# Fitting a nanobody to an acidic patch of Cas2

A surface rich in carboxylates poses a chemical problem: these groups are well hydrated, and a binder that covers them must make up for the water it displaces. The site studied here, on the CRISPR-associated endoribonuclease Cas2 from an unclassified Thermoplasma, consisted mainly of an acidic helix and the loop after it.

Target sequence: MYAILVYDVDEKRVSKINKYLKRYLIWVQNSVFEGEITDALLNEMMEGLDERLEEGDSVILYKFKTKGYVDRFIIGEKRDLNVI

Starting nanobody: EVQLVESGGGLVQPGGSLRLSCAASGVTRNIRTAGWFRQAPGKGREFVATHKRLRDGVRTNYADSVKGRFTISRDNAGNSVYLQMNSLRAEDTAVYYCLFRKFNANYVEMRYNYWGQGTQVTVSS

Computed backbone of the complex, before any changes:
Amino acid sequence: MYAILVYDVDEKRVSKINKYLKRYLIWVQNSVFEGEITDALLNEMMEGLDERLEEGDSVILYKFKTKGYVDRFIIGEKRDLNVI
Amino acid sequence: EVQLVESGGGLVQPGGSLRLSCAASGVTRNIRTAGWFRQAPGKGREFVATHKRLRDGVRTNYADSVKGRFTISRDNAGNSVYLQMNSLRAEDTAVYYCLFRKFNANYVEMRYNYWGQGTQVTVSS
């Protein structure tokens, strides 16, 4: 499946959450991650994320059956995305 | 289903102490997170403290307004959560609600909160 994940956490924890999510998904910008992922790895990622989050934090996960459901449109400077 | 009953609230003078208890009926073994929220009259429910059981230990978190004064704990079986409140102030006056939070990555709403009915804490001369 293809996933898009957006999180909102305290600024002092942003870097730690970013480092954790890089094990599973590609960092796009800010607190946005996306990529191909299996159901098993997605569940592992979300379990570990729940463990790391604190009160007031939020996460939204958008799941798509295939990458073909997602069209990405960009305005502004083109970043070097680590799409692997 | 999980049902929660808070106790230990009451009237106390500024600088005093209270210990809140929250007893869960039902199965809480798989529930990692327990905590306390409070609601003052005319205000929204605000975070006080959480206790999270981890694979390798425990993590507690506190609202800045209660750090160093309040201590959250949970019994070994995980069916009760406690809040030790020291150095109480007038602004701590509120209804205190306990929380048990279930997590399941296969649900659309991955976190589900079980709330108690609340216990009144009044800090007044």

All structures and binding effects described here were predicted, not measured. Residues are numbered sequentially along each chain, without an antibody numbering scheme.

At the start, the binder's Phe103 lay against Met46, Glu47 and Asp50 of the target helix, and its Arg32 and Arg111 formed salt bridges with Asp50. In the target loop, Glu55 paired with binder Arg101 and rested against the framework residues Phe37 and Phe47.

## Alanine 105 to proline

Swapping alanine 105 to proline in CDR3 improved predicted binding, and this variant became the running best. Both side chains rested on target Asn43, while elsewhere binder Arg59 gained a salt bridge and Asn61 a hydrogen bond to target Glu54. Proline restricts the backbone and may have steadied a useful loop shape.

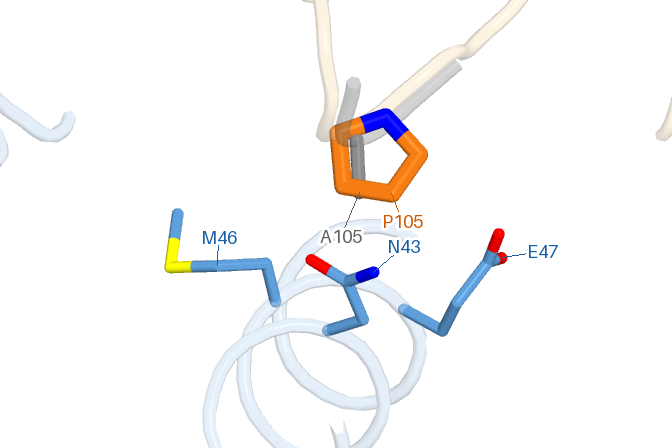
Alanine 105 (gray) to proline (orange), with target Asn43, Met46 and Glu47 in blue. In every panel, a dashed line is a polar contact in that particular model; only those that persist from model to model count as bonds in the text.

## Proline 105 to aspartate and asparagine 106 to leucine

Changing proline 105 to aspartate and asparagine 106 to leucine, both in CDR3, was strongly disfavored by the calculation. The proline had lain against target Asn43 and the asparagine had grazed it, but the variant could not be placed reliably. Added negative charge near an acidic helix was a plausible cause, though neither swap was tested alone.

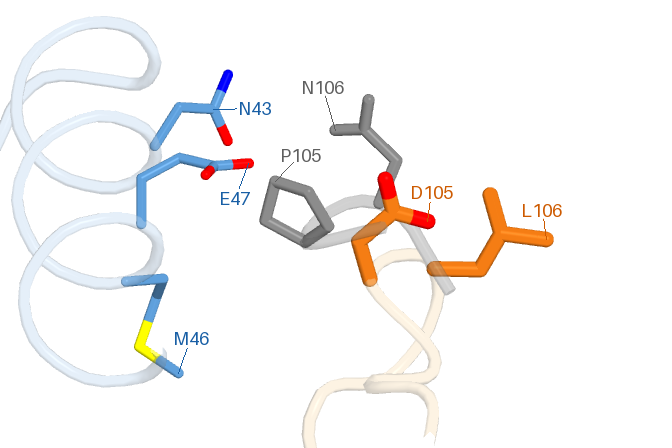
Proline 105 to aspartate and asparagine 106 to leucine, with target Asn43, Met46 and Glu47.

## Threonine 50 to isoleucine and tyrosine 107 to alanine

Threonine 50 to isoleucine in CDR2, with tyrosine 107 to alanine in CDR3, gave a better predicted binder, and both swaps were carried forward. Isoleucine settled against target Glu55, which threonine had only brushed, whereas position 107 made no lasting contact in either form. Binder Arg59 gained contact with target Arg52, and binder Asn61 lost its hydrogen bond. The improvement could not be assigned to either swap individually.

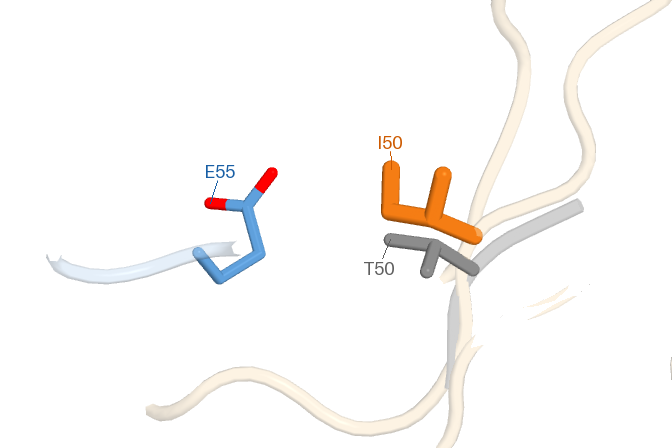
Threonine 50 to isoleucine, with target Glu55.

## Lysine 52 to glutamate

Predicted affinity was lower after the CDR2 swap of lysine 52 to glutamate, so lysine stayed. It had donated hydrogen bonds to the backbone of target Asp50, Glu51 and Leu53, which a carboxylate cannot do. Glutamate found no stable contact. Binder Arg32 also lost a salt bridge to target Glu47, and binder Phe37 and Ile50 lost touch with target Glu55.

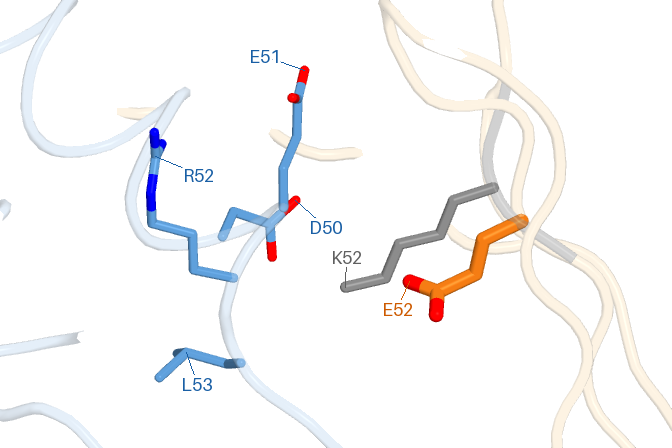
Lysine 52 to glutamate, with target Asp50, Glu51, Arg52 and Leu53.

## Leucine 54 to isoleucine and arginine 111 to proline

The variant combining leucine 54 to isoleucine in CDR2 with arginine 111 to proline in CDR3 was a much poorer predicted binder. In the running best, the leucine touched target Glu51 and the arginine paired with target Asp50. No credible complex emerged after the swaps. Proline cannot form that salt bridge and might also have distorted CDR3.

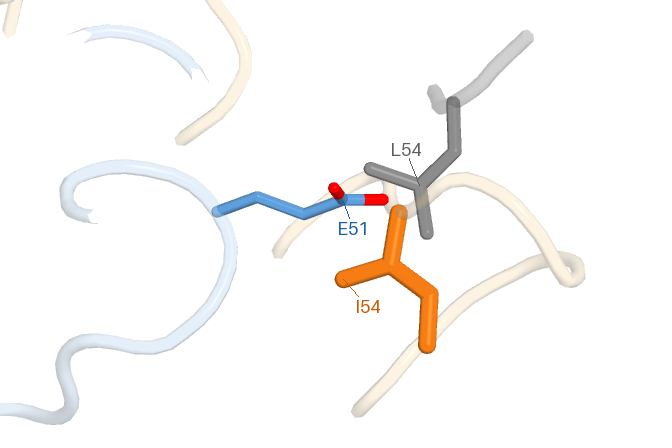
Leucine 54 to isoleucine, with target Glu51.

## Phenylalanine 103 to arginine and proline 105 to valine

In CDR3, phenylalanine 103 to arginine plus proline 105 to valine greatly reduced predicted binding. The aromatic ring had covered target Met46, Glu47 and Asp50, and the proline had met target Asn43 and Glu47. The variant's placement was uncertain. Extra positive charge apparently could not replace the fit of these residues, even on an acidic surface.

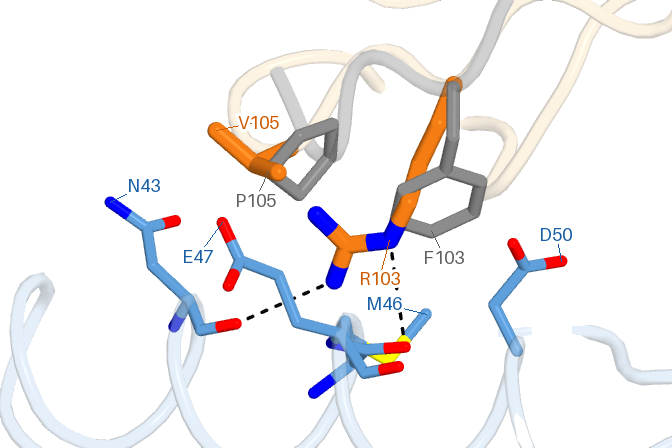
Phenylalanine 103 to arginine and proline 105 to valine, with target Asn43, Met46, Glu47 and Asp50.

## Lysine 102 to glutamate

The CDR3 swap of lysine 102 to glutamate was predicted to be roughly neutral and was not retained. Neither residue engaged the target steadily, and the only loss was packing between binder Arg32 and target Glu51. Compared with the same swap at binder position 52, this suggested that charge mattered mainly where a side chain met the target.

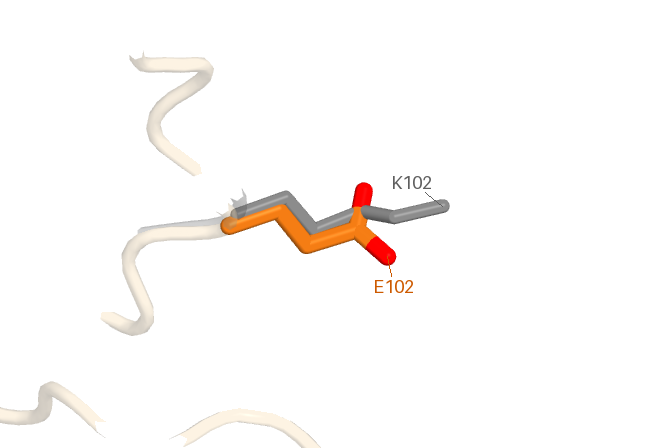
Lysine 102 to glutamate, with no target residue near enough to be drawn.

## Leucine 54 to methionine and phenylalanine 103 to leucine

With leucine 54 to methionine and phenylalanine 103 to leucine, predicted affinity was far lower. Yet methionine still touched target Glu51, and the new leucine still reached target Met46, Glu47 and Asp50. Only the contact of binder Arg59 with target Arg52 disappeared, so the contacts explained little. Leucine may have covered the helix less fully than a broad, flat ring.

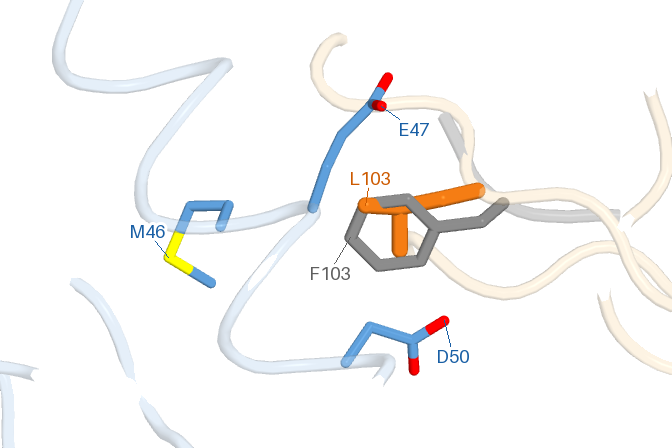
Phenylalanine 103 to leucine, with target Met46, Glu47 and Asp50.

## Arginine 32 to tyrosine and phenylalanine 103 to tryptophan

Pairing arginine 32 to tyrosine in CDR1 with phenylalanine 103 to tryptophan was predicted to be highly deleterious. The arginine had formed salt bridges with target Glu47 and Glu51, beside the patch covered by the phenylalanine, and the variant yielded no dependable bound model. The lost charge, the bulkier ring or both could have been responsible.

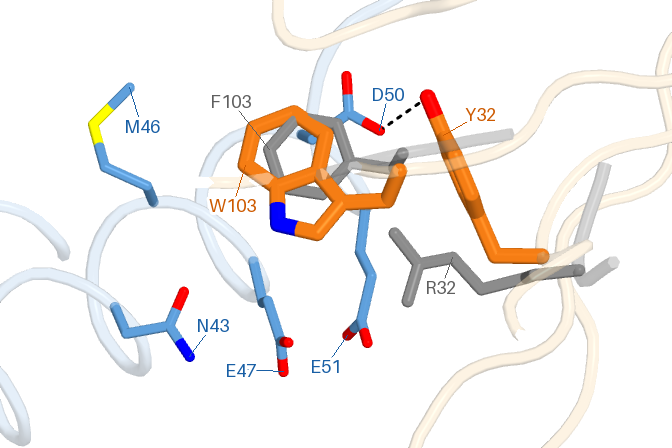
Phenylalanine 103 to tryptophan and arginine 32 to tyrosine, with target Asn43, Met46, Glu47, Asp50 and Glu51.

## Leucine 54 to methionine and proline 105 to glycine

Leucine 54 to methionine together with proline 105 to glycine was heavily disfavored by the calculation. Methionine kept the contact with target Glu51, but glycine gave up target Asn43 and Glu47 and merely skimmed target Lys63. Binder Arg59 also lost its packing against target Arg52. Glycine, flexible and lacking a side chain, may have loosened CDR3, although its effect was not isolated.

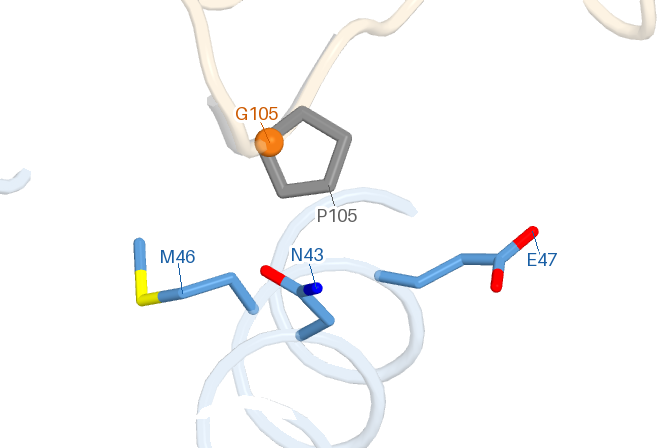
Proline 105 to glycine, with target Asn43, Met46 and Glu47.

## Arginine 59 to lysine

Swapping arginine 59 to lysine in CDR2 left predicted binding essentially unchanged, and arginine was kept. Lysine preserved the hydrogen bond to the backbone of target Glu51 but lost the contacts with target Arg52 and the salt bridge to target Glu54. Binder Phe37 also parted from target Glu55. These interactions therefore seemed to contribute little on balance.

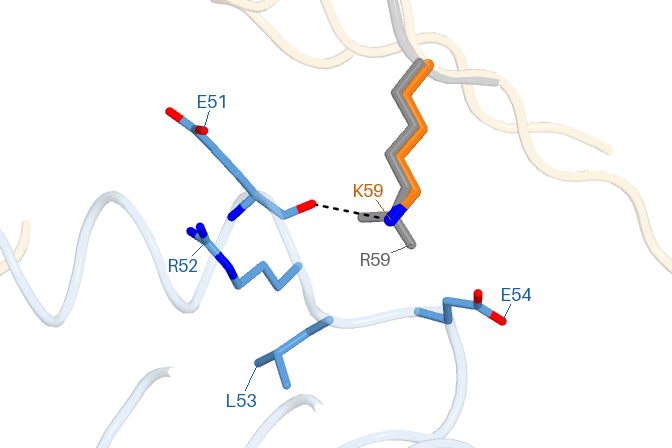
Arginine 59 to lysine, with target Glu51, Arg52, Leu53 and Glu54.

## Arginine 101 to glycine

Changing arginine 101 to glycine in CDR3 produced a far poorer predicted binder. The swap removed the salt-bridge partner of target Glu55, and no trustworthy binding geometry was found. A carboxylate lying among nonpolar side chains probably needed that countercharge, though greater backbone freedom may have added to the cost.

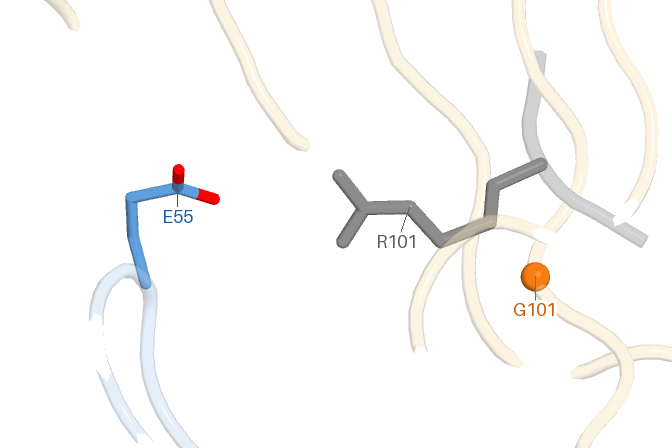
Arginine 101 to glycine, with target Glu55.

## Arginine 32 to lysine and leucine 54 to methionine

Arginine 32 to lysine with leucine 54 to methionine was predicted to be about neutral, and the running best stood. Lysine kept the salt bridge to target Glu51, though not the one to Glu47, and methionine lay against Glu51 as leucine had. Unless the swaps offset each other, methionine was tolerated, which pointed to the changes at positions 103 and 105 as the main liabilities in the earlier methionine variants.

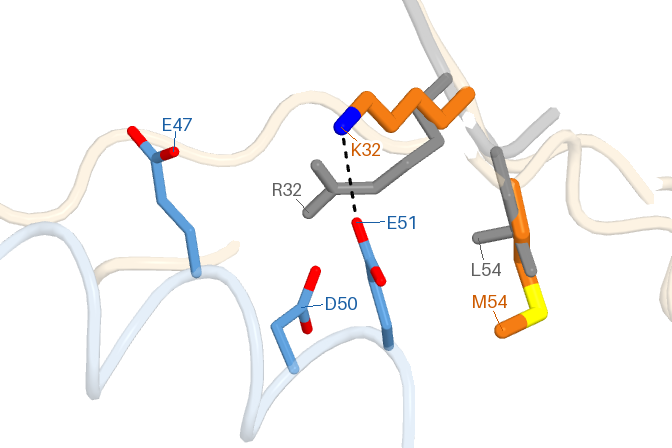
Arginine 32 to lysine and leucine 54 to methionine, with target Glu47, Asp50 and Glu51.

## Isoleucine 50 to glycine

Isoleucine 50 to glycine reduced predicted binding and was discarded. The position lost its contact with target Glu55. Elsewhere, binder Lys52 gained packing against target Glu51, while binder Arg59 lost it against target Arg52. Removing the side chain may have left a gap beside Glu55 or made the binder's backbone less firm.

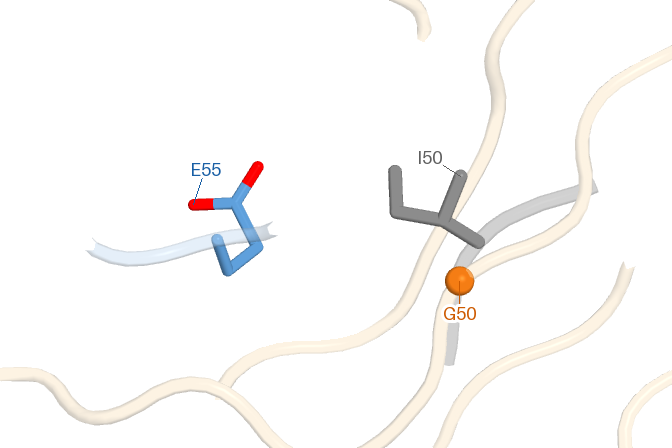
Isoleucine 50 to glycine, with target Glu55.

## Leucine 54 to arginine

After the swap of leucine 54 to arginine, predicted affinity was about the same, and leucine stayed. Arginine leaned on target Glu51 as leucine had, without forming a salt bridge. Binder Arg32 lost its packing and Arg59 its hydrogen bond with that glutamate, and binder Ile50 lost contact with target Glu55. Positive charge here brought no evident net benefit.

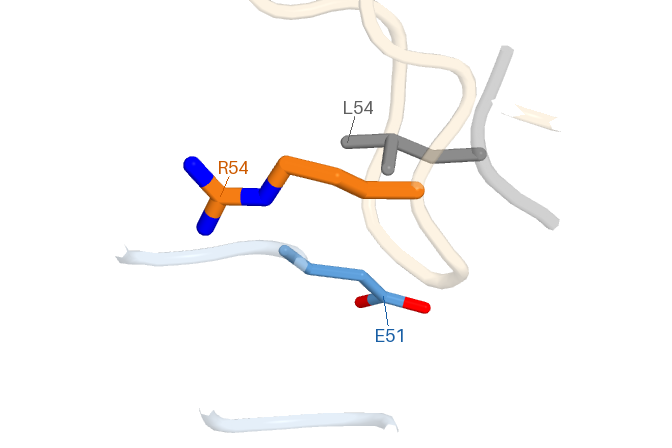
Leucine 54 to arginine, with target Glu51.

## Arginine 32 to glutamine and phenylalanine 103 to leucine

The combination of arginine 32 to glutamine and phenylalanine 103 to leucine sharply reduced predicted binding. In place of arginine's salt bridges, glutamine made only glancing contact with target Asp50 and Glu51. Leucine reached target Glu47 and Asp50 but missed Met46. Every variant lacking Phe103 had fared much worse, which suggested that the ring mattered, although each carried a second swap.

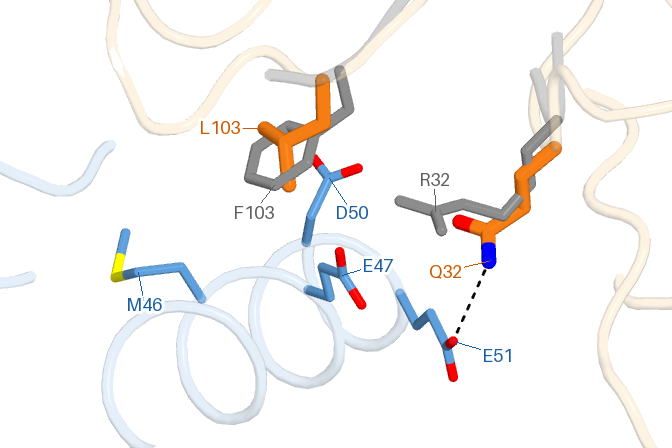
Phenylalanine 103 to leucine and arginine 32 to glutamine, with target Met46, Glu47, Asp50 and Glu51.

## Isoleucine 50 to leucine

Isoleucine 50 to leucine was neither favored nor disfavored by the calculation and was not adopted. Leucine only grazed target Glu55. Binder Lys52 lost its hydrogen bonds to target Asp50 and Glu51, and binder Arg59 its packing against target Arg52. Set beside the glycine result, this implied that side-chain bulk mattered more here than close contact with Glu55.

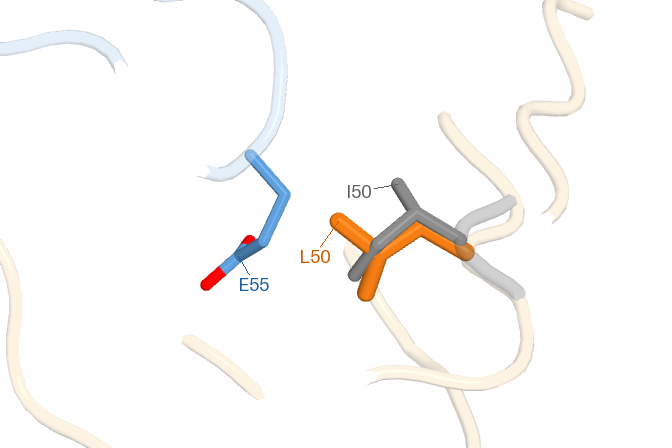
Isoleucine 50 to leucine, with target Glu55.

## Leucine 54 to isoleucine and valine 108 to arginine

Leucine 54 to isoleucine, with valine 108 to arginine in CDR3, gave higher predicted affinity and became the running best. Isoleucine kept the contact with target Glu51, and neither residue at position 108 engaged the target steadily. Binder Arg32 and Arg59 lost packing against target Glu51 and Arg52, respectively, so the contacts did not explain the gain. Longer-range attraction between the new arginine and the acidic site was one possibility. The result also made Pro111 the likelier source of trouble in the earlier Ile54 variant.

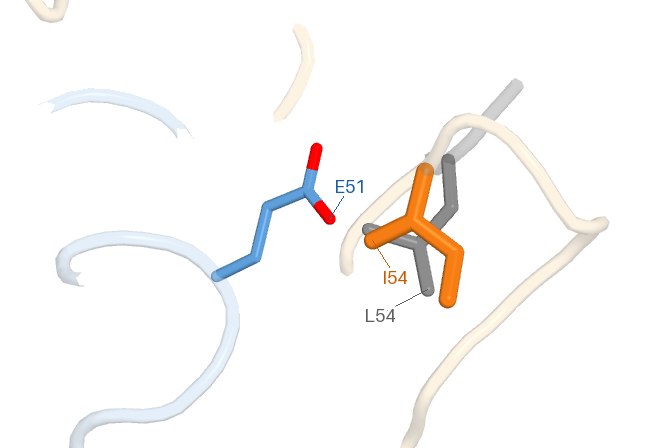
Leucine 54 to isoleucine, beside target Glu51.

## The resulting design and what the target wants

The best design overall carried alanine 105 to proline, threonine 50 to isoleucine, tyrosine 107 to alanine, leucine 54 to isoleucine and valine 108 to arginine. It was a far better predicted binder than the starting nanobody, although its interface was modelled with only moderate confidence.

Final sequence: EVQLVESGGGLVQPGGSLRLSCAASGVTRNIRTAGWFRQAPGKGREFVAIHKRIRDGVRTNYADSVKGRFTISRDNAGNSVYLQMNSLRAEDTAVYYCLFRKFNPNAREMRYNYWGQGTQVTVSS

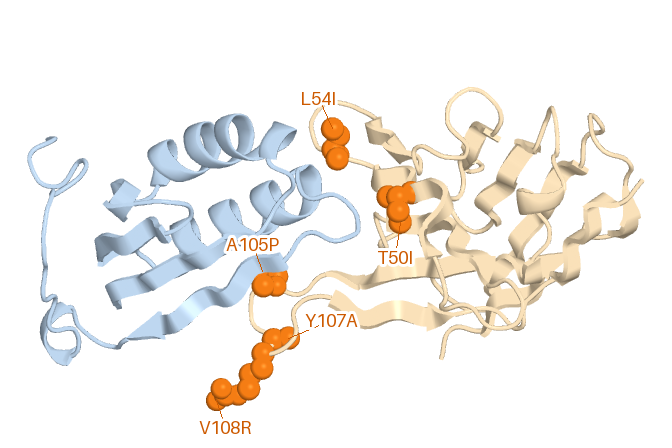
The whole final complex, with the target in pale blue, the binder in pale orange and the side chains that differ from the start as orange spheres.

The predictions favored positive side chains with definite partners: binder Arg101 at target Glu55, binder Lys52 at the backbone where the target helix ends and, on less direct evidence, binder Arg111 at target Asp50 and arginine or lysine at position 32 facing target Glu51. Binder position 59 accepted either basic residue, though its arginine ended up near the like charge of target Lys16.

Around these charges, the predictions favored well-fitted nonpolar residues: Phe103 and Pro105 against the target helix, and isoleucine or leucine at binder position 50, near target Glu55. Binder position 54 appeared to accept several side chains able to lie against target Glu51. The changes to avoid were charge reversal at Lys52, glycine at binder position 50 or 101 and, judging from paired swaps, replacement of Phe103, Pro105 or Arg111, or loss of the positive charge at position 32.